The target was an acyl carrier protein from Mycobacteriaceae, a member of a family of small proteins that hold growing acyl chains during biosynthesis. The site under study combined a helical surface, part hydrophobic and part acidic, with the loop beside it. The binder was an antibody Fv, and its residues are marked VH or VL and numbered sequentially along each chain. Residues without such a mark belong to the target.

Target sequence: MTSFPAVSQAVLSILRDDLNVDVTRVTPDARLVDDVGMDSVAFAVGMVAIEERLGVSLSEEELLTCETVGELQAAIAAKSTDE

Starting design: VH: QVQLVQSGAEVKKPGSSVKVSCKASGGTSDVYVIGWVRQAPGQGLEWVGSVLPVIDKTNYARKFQGRVTITADKSSNIAYMELTSLRFEDTAVYYCARRDSRFLKRPGDGDGGAFAVWGQGTTVTVSS VL: QSALTQPPSASGSPGQSVTISCTGTYNDIRFTYYFSWYQQHAGKVPKLMIFEDSKRASGVPDRFSGSKSGNTASLTVSGLQAEDEADYYCSSYRSFFSPVVFGGGTKLTVL

The predicted pose of the binder on its target:
């Protein structure tokens, strides 16, 4: 399967390093709650990690509307000028 | 409901340090931020820094970087702010205040991100 | 926002409306900023009135309203009452852990 090149290394490192997620099978269509297993604590911690590591901020509202890893990645990209 | 109770007033000499405590009670969530805001006599509010205890993360206003250390003891629900190398201009009331994440729905939903609950303040006087 | 500018004072008569402005310097599209407003009576701790630009904090009367247009937040106090005499601080933030900036405060006098 070739889905992994589509998920950015930045997003994978947040999932792996800040949220302790096993990222070996994460794809863009993976659901943040049902497949990745994020709970409310993970969302709050992830929001902090996105700002600190990527230099952009998603509001809590923006994060709340993301269902999949791909949607999260797209929301981050919409805030970024070069990454 | 959440309440924040701070340690008592301090009188300090220039060059010394102070450590103020902030004990939280009544909270039900592990994911919250304790921020520290000071107010010099007759002046406005100034953010000093914050701690997110669940992952032991801190951030500090640039002005205080290198002189302030904010910590939290999760087992006792006490946060601390230590300010070193005190100067006369550090004379102020130091407040702790709590910020909550919108992701962790709580009684009284809708106060997300702002300082919704304040401690009573701790007066720190720096004088010779 | 790196700095927030408020008028140092504002005033109104009982029953009137007063609007306090708060203007930031807003240069970076990578960040979404929210504004909050705090009321502080003399000798008392600050009290959150408005968060997320326009949402009233729990227990705050509906005569307090907030809005934002561009880099400027506004607090409107309608039906002005004597107990509204206080200092009002705006603040900007991005999230519950982000750095916070406060305006210099506005002293509201009820004539």
């Amino acid at each position: 399967m070739t889905s992994f090149p589509a998920v950015s290394q930045a997003v994978l490192s947040i999932l792996r390093d800040d949220l302790n997620v096993d990222v070996t099978r994460v794809t863009p269509d993976a659901r943040l709650v049902d497949d990745v297993g994020m709970d409310s604590v993970a969302f709050a911690v992830g929001m902090v990690a996105i700002e600190e590591r990527l230099g952009v901020s998603l509001s809590e509202e923006e994060l709340l509307t993301c269902e999949t890893v791909g949607e999260l990645q797209a929301a981050i990209a919409a805030k970024s000028t070069d990454e | 409901q959440v309440q924040l109770v701070q340690s008592g007033a301090e009188v300090k000499k220039p060059g010394s340090s102070v450590k103020v405590s902030c004990k939280a009670s009544g909270g039900t969530s592990d994911v919250y931020v304790i921020g520290w805001v000071r107010q010099a006599p007759g002046q406005g509010l100034e953010w000093v820094g914050s701690v997110l205890p669940v992952i032991d993360k801190t951030n500090y206003a640039r002005k205080f970087q290198g002189r302030v250390t904010i910590t939290a003891d999760k087992s006792s629900n006490i946060a601390y702010m230590e300010l070193t190398s005190l100067r006369f201009e550090d004379t102020a009331v130091y407040y702790c205040a709590r910020r909550d994440s919108r992701f962790l729905k709580r009684p009284g939903d809708g106060d997300g991100g702002a300082f919704a609950v304040w401690g009573q303040g701790t007066t720190v006087t720096v004088s010779s | 926002q790196s700095a927030l500018t408020q008028p140092p004072s504002a005033s109104g008569s009982p029953g009137q409306s007063v609007t306090i402005s708060c203007t930031g310097t807003y240069n970076d599209i990578r960040f979404t900023y929210y504004f909050s407003w705090y009321q502080q009576h003399a000798g008392k701790v600050p009290k959150l009135m408005i968060f997320e630009d326009s949402k009233r904090a729990s227990g705050v009367p509906d005569r307090f309203s907030g809005s934002k247009s561009g880099n400027t937040a506004s607090l409107t106090v309608s039906g002005l009452q004597a107990e509204d005499e206080a200092d009002y601080y705006c603040s900007s933030y991005r999230s519950f852990f982000s750095p916070v900036v406060f305006g210099g405060g506005t002293k509201l006098t009820v004539l």

In the starting model, the heavy chain lay against the helix carrying Val41, Phe43 and Met47 and reached across to Glu60 and Leu64, while the light chain met Met47, Glu51 and the loop from Gly55 to Ser59. Each variant was built on the best design so far, called the baseline, and compared with it. All structures and outcomes here were computed, and none was measured in a laboratory.

## VL Arg30Tyr

VL Arg30, in CDR-L1, rested against Val56 and shared a backbone hydrogen bond with Ser57. Introduced into this binder, tyrosine was a predicted setback for binding, and the baseline was retained. The variant could not be placed on the target with confidence. A rigid ring may fit less easily beside this loop than a flexible chain.

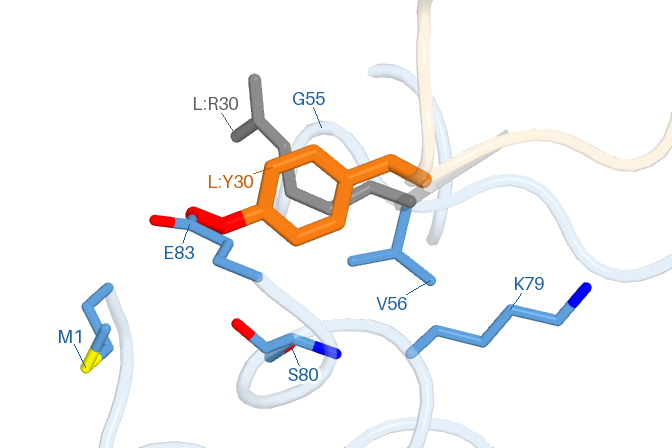
VL Arg30Tyr near target Gly55, Val56 and Lys79, with the old side chain in gray, the new one in orange and target residues in blue. Throughout, dashed lines are the polar contacts of just the one model drawn; the discussion ignores those that don't recur across predictions.

## VL Ser95His

VL Ser95, in CDR-L3, lay against Met47. Upon its change to histidine, the complex was predicted to form more readily, and this variant became the baseline. The histidine kept the Met47 contact and added a hydrogen bond to Glu51, probably because its imidazole could reach a carboxylate too distant for serine.

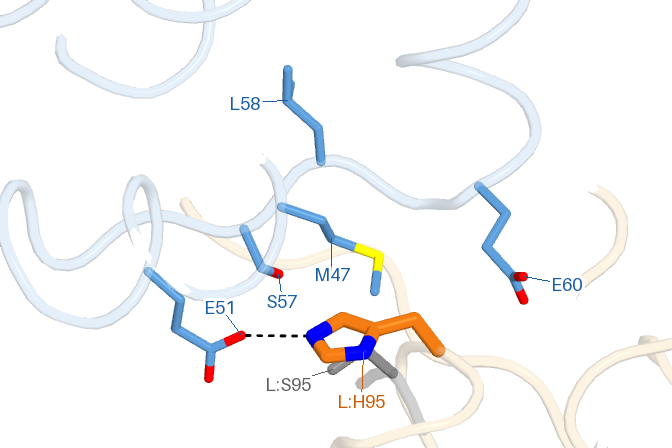
VL Ser95His with target Met47, Glu51 and Ser57.

## VH Pro107Arg

VH Pro107, in CDR-H3, had no consistent contact with the target. Following the change to arginine, the modelled complex was about equally stable, so the baseline stood. The arginine found no lasting partner either, which suggests that added positive charge achieved little away from the interface.

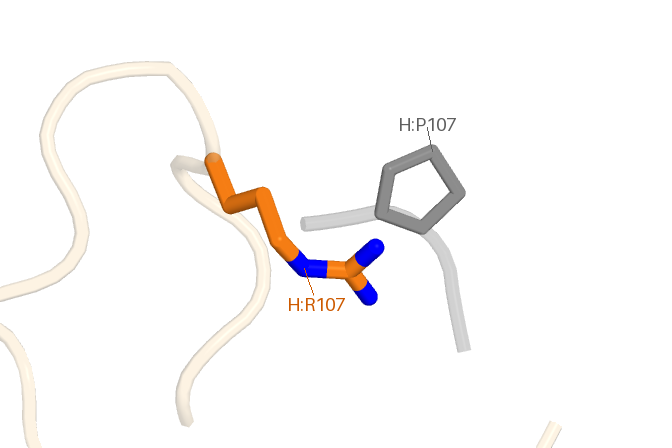
VH Pro107Arg, with the old binder laid onto the new pose and no target residue near enough to be drawn.

## VH Ile55Phe

VH Ile55, in CDR-H2, touched Val45 on the target helix. Phenylalanine, when placed here in the baseline, shifted predicted binding very unfavorably and was discarded. No reliable binding arrangement emerged. Since both residues are hydrophobic, the larger, flatter shape of the ring was the likelier difficulty.

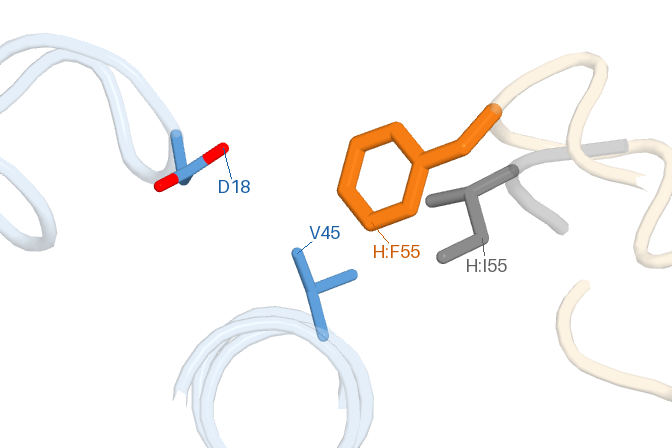
VH Ile55Phe with target Asp18 and Val45.

## VL Phe96Leu

VL Phe96, in CDR-L3, contacted Ala44, Met47 and Glu60. As a result of the change to leucine, predicted affinity increased, and the change was carried forward.

The leucine gave up Ala44 but stayed against Met47 and Glu60. Elsewhere, VH Ile55 moved from Val45 to Val48, VH Leu104 met Asp39, and VL Lys55 formed a salt bridge with Glu61. The smaller side chain may have let both chains settle more closely onto the target.

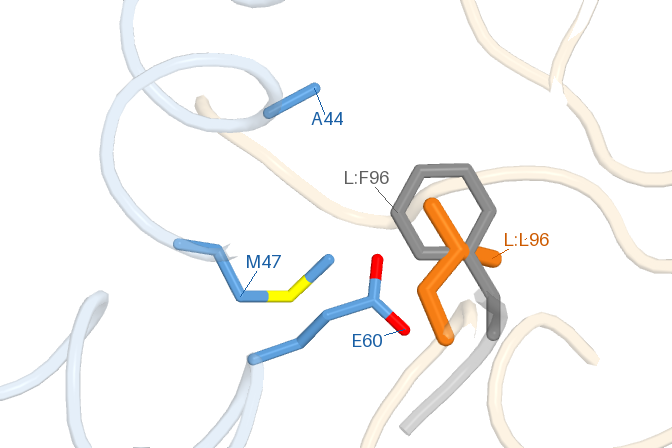
VL Phe96Leu with target Ala44, Met47 and Glu60.

## VH Asp100Asn

VH Asp100, in CDR-H3, only grazed Glu60. Replacing it with asparagine was a setback for predicted binding, and the aspartate was kept. The asparagine made no persistent target contact, and VH Ser101 lost its hydrogen bond to Glu60, although VL Leu96 gained a backbone hydrogen bond to that residue. The aspartate may have helped to shape CDR-H3, a role that could outweigh any repulsion from the acidic target.

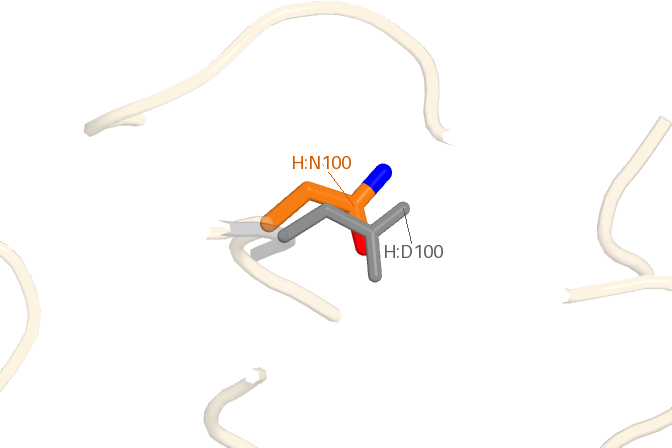
VH Asp100Asn, with no target residue close enough to appear.

## VL His95Tyr

VL His95 lay against Met47 and hydrogen-bonded to Glu51. Upon its change to tyrosine, the complex was predicted to form far less readily, and histidine remained. The model gave no trustworthy placement for the variant. Tyrosine can also donate a hydrogen bond, but it was probably too long for a space that accepted serine and favored histidine.

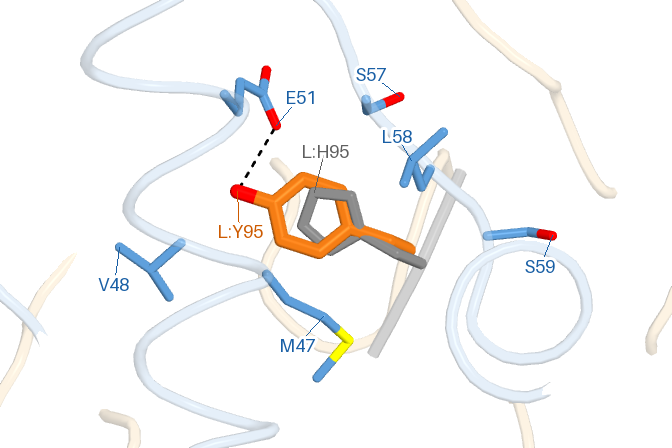
VL His95Tyr with target Met47, Glu51 and Ser57 to Ser59.

## VH Phe103Val + VL Arg30Lys

VH Phe103, in CDR-H3, spread across Ser40, Phe43, Ala44, Met47, Glu60, Leu63 and Leu64, while VL Arg30 held Val56 and Ser57. Following the paired change, the modelled complex was less stable, and neither change was kept.

The lysine preserved the loop contacts, but the valine reached only Ser40, Phe43 and Leu64. VH Leu104 also left Asp39, and the bridge from VL Lys55 to Glu61 broke. Poorer filling of the hydrophobic patch is a plausible cause, although the changes were not tested apart.

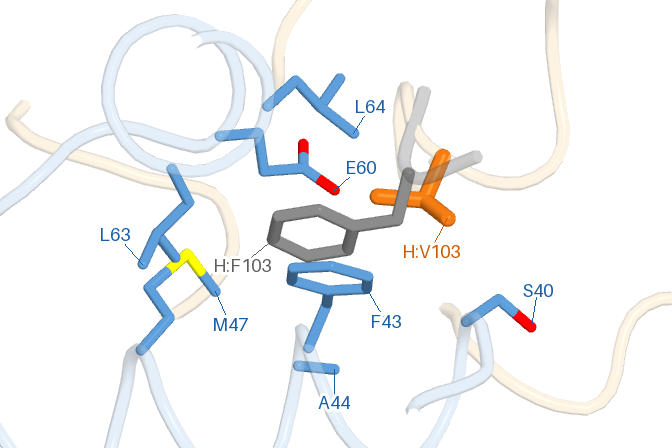
VH Phe103Val with target Ser40, Phe43, Met47, Leu63 and Leu64.

## VH Val54Phe + VH Arg102Ala

VH Val54, in CDR-H2, touched Val41, and VH Arg102, in CDR-H3, made both a salt bridge with Glu61 and a backbone hydrogen bond to Glu60. Placed together in the baseline, the changes shifted predicted binding sharply for the worse and were rejected.

The phenylalanine still met Val41 and the alanine kept the backbone bond, but the salt bridge disappeared and VH Ile55 came away from Val48. Lost charge pairing, crowding in CDR-H2, or both could have been responsible.

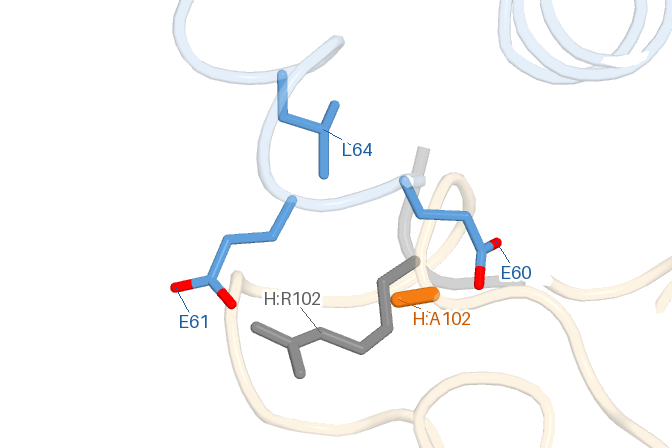
VH Arg102Ala with target Glu60, Glu61 and Leu64.

## VL Thr32Ile

VL Thr32, in CDR-L1, hydrogen-bonded to Glu62 and Lys79. With isoleucine in its place, predicted affinity decreased steeply, and the baseline stood.

The isoleucine had no stable contact with the target. VL Arg30 lost Val56 and Ser57, and VH Lys57 no longer touched Val48, despite new hydrogen bonds from VL His95 to Ser57 and from the VL Leu96 backbone to Glu60. Both side chains are β-branched, so the threonine hydroxyl was probably what secured CDR-L1 among these charged residues.

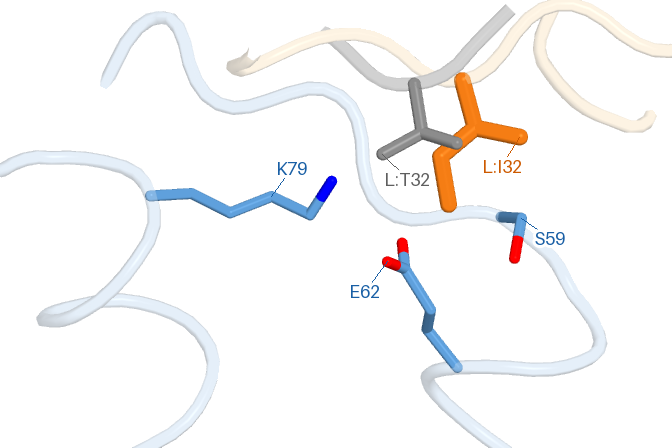
VL Thr32Ile with target Ser59, Glu62 and Lys79.

## VL Phe97Val

VL Phe97, in CDR-L3, leaned on Val48. Introduced here, valine was a predicted setback for binding and was not adopted. It made no regular contact with the target, and VL Arg94 stopped touching Ser57. Valine was apparently too short to reach the helix, and the neighboring part of CDR-L3 may have loosened as a result.

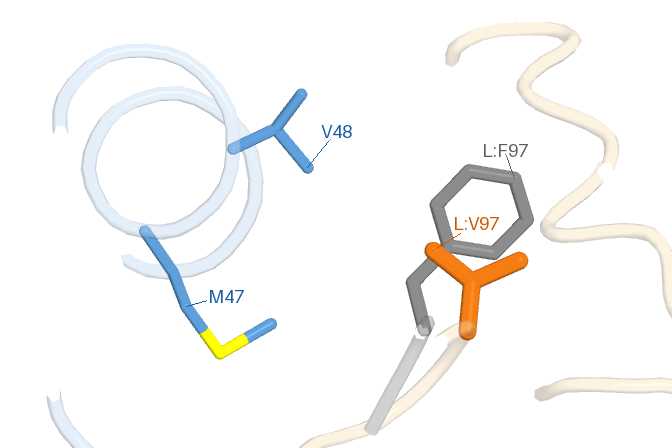
VL Phe97Val with target Met47 and Val48.

## VL Arg30Gly + VL His95Ser

VL Arg30 contacted Val56 and the Ser57 backbone, and VL His95 contacted Met47 and Glu51. Upon this double change, the complex was predicted to form much less readily, so the baseline was unchanged. The variant had no dependable modelled position on the target. Serine undid a change that had been favorable alone, and glycine may have made CDR-L1 too flexible, but their shares could not be separated.

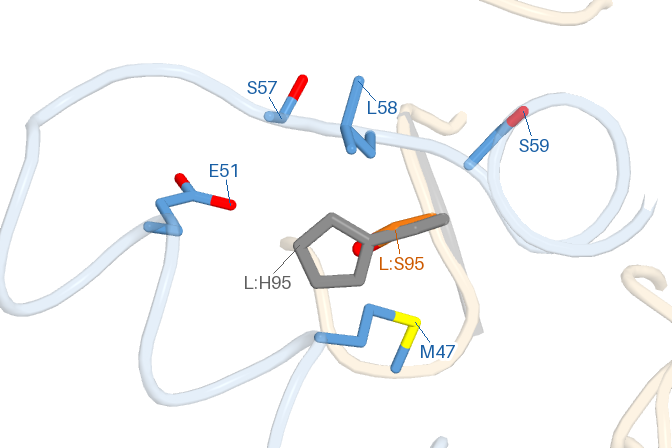
VL His95Ser, with the variant laid onto the earlier design's pose, beside target Met47, Glu51 and Ser57.

## VH Leu52Asp

VH Leu52, in CDR-H2, just brushed Val48. Following the change to aspartate, the modelled complex was far less stable, and the leucine stayed.

The binder shifted on the target, and the aspartate hydrogen-bonded to Ser8 and the backbone of Ala10, outside the original site. VH Val54, VH Ile55 and VH Ser101 lost their contacts with Val41, Val48 and Glu60, respectively. A charge was probably poorly tolerated beside the hydrophobic helix face, and the new bonds did not compensate.

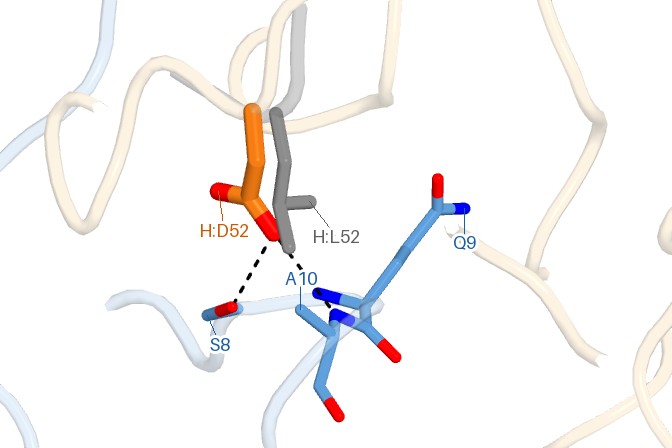
VH Leu52Asp, with the old binder laid onto the new pose, near target Ser8, Gln9 and Ala10.

## VL Phe31Leu

VL Phe31, in CDR-L1, lay along Gly55, Val56 and Ser57. Leucine, when placed in the baseline, shifted predicted binding unfavorably and was dropped. Only the Ser57 contact survived. A flat ring seemed better suited than a branched chain to covering the backbone exposed around the target's glycine.

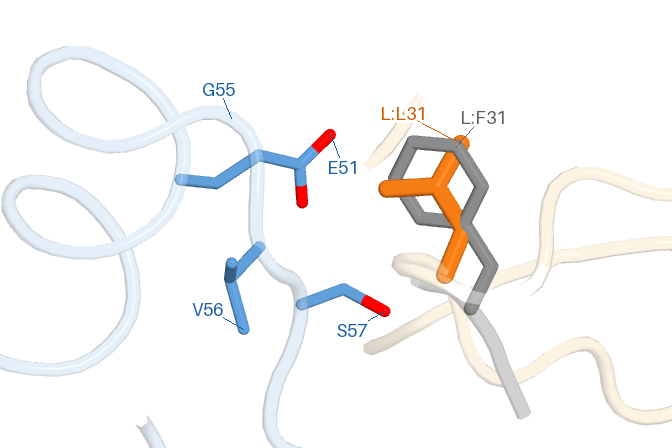
VL Phe31Leu with target Glu51, Gly55, Val56 and Ser57.

## VL Phe31Asp

The same VL Phe31, covering Gly55 to Ser57, was next changed to aspartate. Predicted affinity decreased as a result, and phenylalanine was retained.

The aspartate only skimmed Lys79. VL Arg30 exchanged its loop contacts for a backbone hydrogen bond to Lys79, VL Thr32 lost its own bond to that lysine, and VL His95 came against Ser59. As with leucine, the likely cost was the loss of a broad surface against the loop.

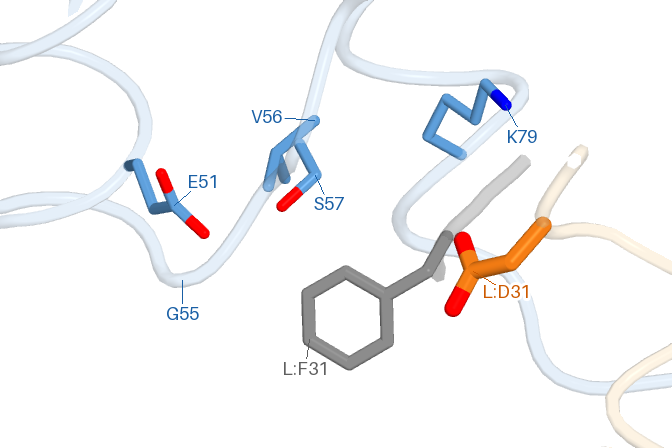
VL Phe31Asp with target Gly55, Val56, Ser57 and Lys79.

## VH Leu104Ile + VL Glu52Asn

VH Leu104, in CDR-H3, touched Asp39 and Ser40, while VL Glu52, in CDR-L2, sat close to the similarly charged Glu61. Introduced together, the changes were a predicted improvement for binding, and the variant became the baseline.

The asparagine hydrogen-bonded to Glu61, the isoleucine made only faint contact with Ser40, and VL His95 gained contact with Ser59. Turning a repulsion into a hydrogen bond is an attractive explanation, but neither change was examined alone.

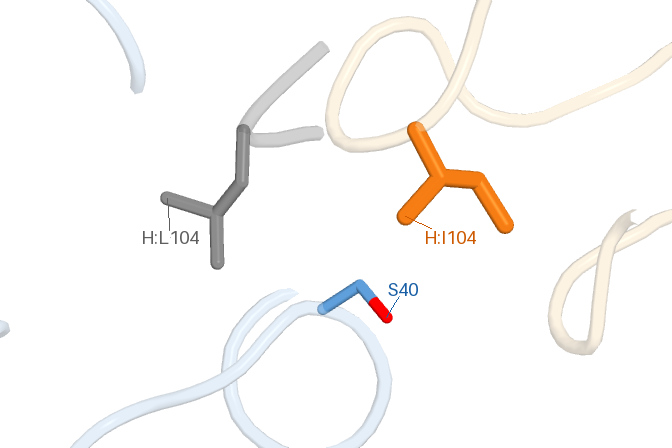
VH Leu104Ile, with the old binder laid onto the new pose, beside target Ser40.

## VH Arg106Leu + VH Pro107Arg

Neither VH Arg106 nor VH Pro107, both in CDR-H3, contacted the target consistently. Upon the paired change, the complex was predicted to form less readily, and the baseline was kept. The leucine reached Phe43, while the new arginine remained without a steady partner. These contacts did not explain the decline. VH Pro107Arg had been neutral in an earlier baseline, which casts suspicion on VH Arg106Leu without excluding a joint effect.

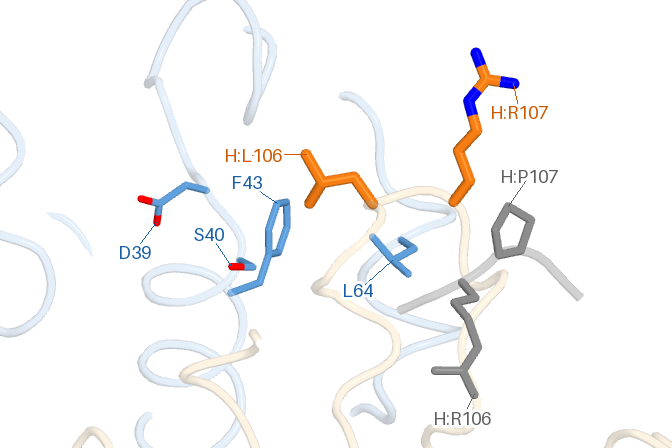
VH Arg106Leu + VH Pro107Arg, with the old binder laid onto the new pose, near target Asp39, Ser40, Phe43 and Leu64.

## The resulting design and its interface

The best design carried VL Ser95His + VL Phe96Leu + VH Leu104Ile + VL Glu52Asn. It was predicted to bind far better than the starting design, and its interface was modelled with confidence.

Final design: VH: QVQLVQSGAEVKKPGSSVKVSCKASGGTSDVYVIGWVRQAPGQGLEWVGSVLPVIDKTNYARKFQGRVTITADKSSNIAYMELTSLRFEDTAVYYCARRDSRFIKRPGDGDGGAFAVWGQGTTVTVSS VL: QSALTQPPSASGSPGQSVTISCTGTYNDIRFTYYFSWYQQHAGKVPKLMIFNDSKRASGVPDRFSGSKSGNTASLTVSGLQAEDEADYYCSSYRHLFSPVVFGGGTKLTVL

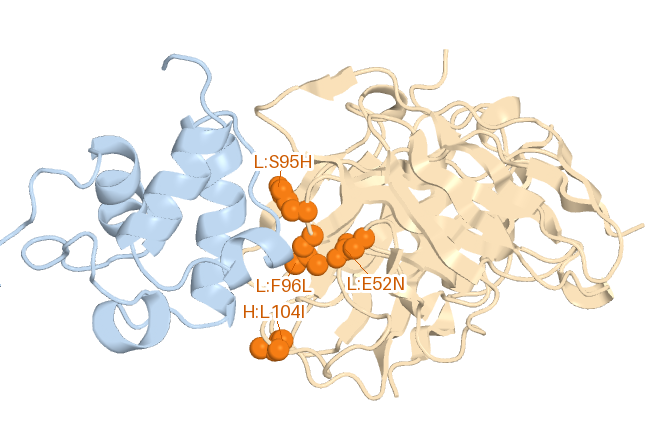
The whole final complex, with the target in pale blue, the binder in pale orange and side chains that differ from the start as orange spheres.

On the helical surface, the predictions favored hydrophobic side chains of well-matched size. These were phenylalanine at VH 103 against Phe43, Leu63 and Leu64, leucine at VL 96 against Met47, and the aliphatic residues at VH 52, 54 and 55 near Val41 and Val48. Phenylalanine was preferred to valine at VL 97. Along the loop from Gly55 to Ser57, the models favored an aromatic ring at VL 31, beside a long, flexible residue at VL 30 that kept the backbone bond to Ser57.

The target's charged residues were best met by polar or basic partners: VL His95 and VL Arg94 at Glu51, VH Lys57 at Glu52, and the VL Thr32 hydroxyl at Glu62 and Lys79. Glu61 was served by VH Arg102, VL Lys55 and a neutral VL Asn52, although their separate contributions were not established.

The predictions argued against bulky rings at VH 55, VL 30 and VL 95, a negative charge at VH 52 or VL 31, and a nonpolar replacement for VL Thr32. They also favored keeping VH Asp100, which hardly touched the target but may have supported the loop that did.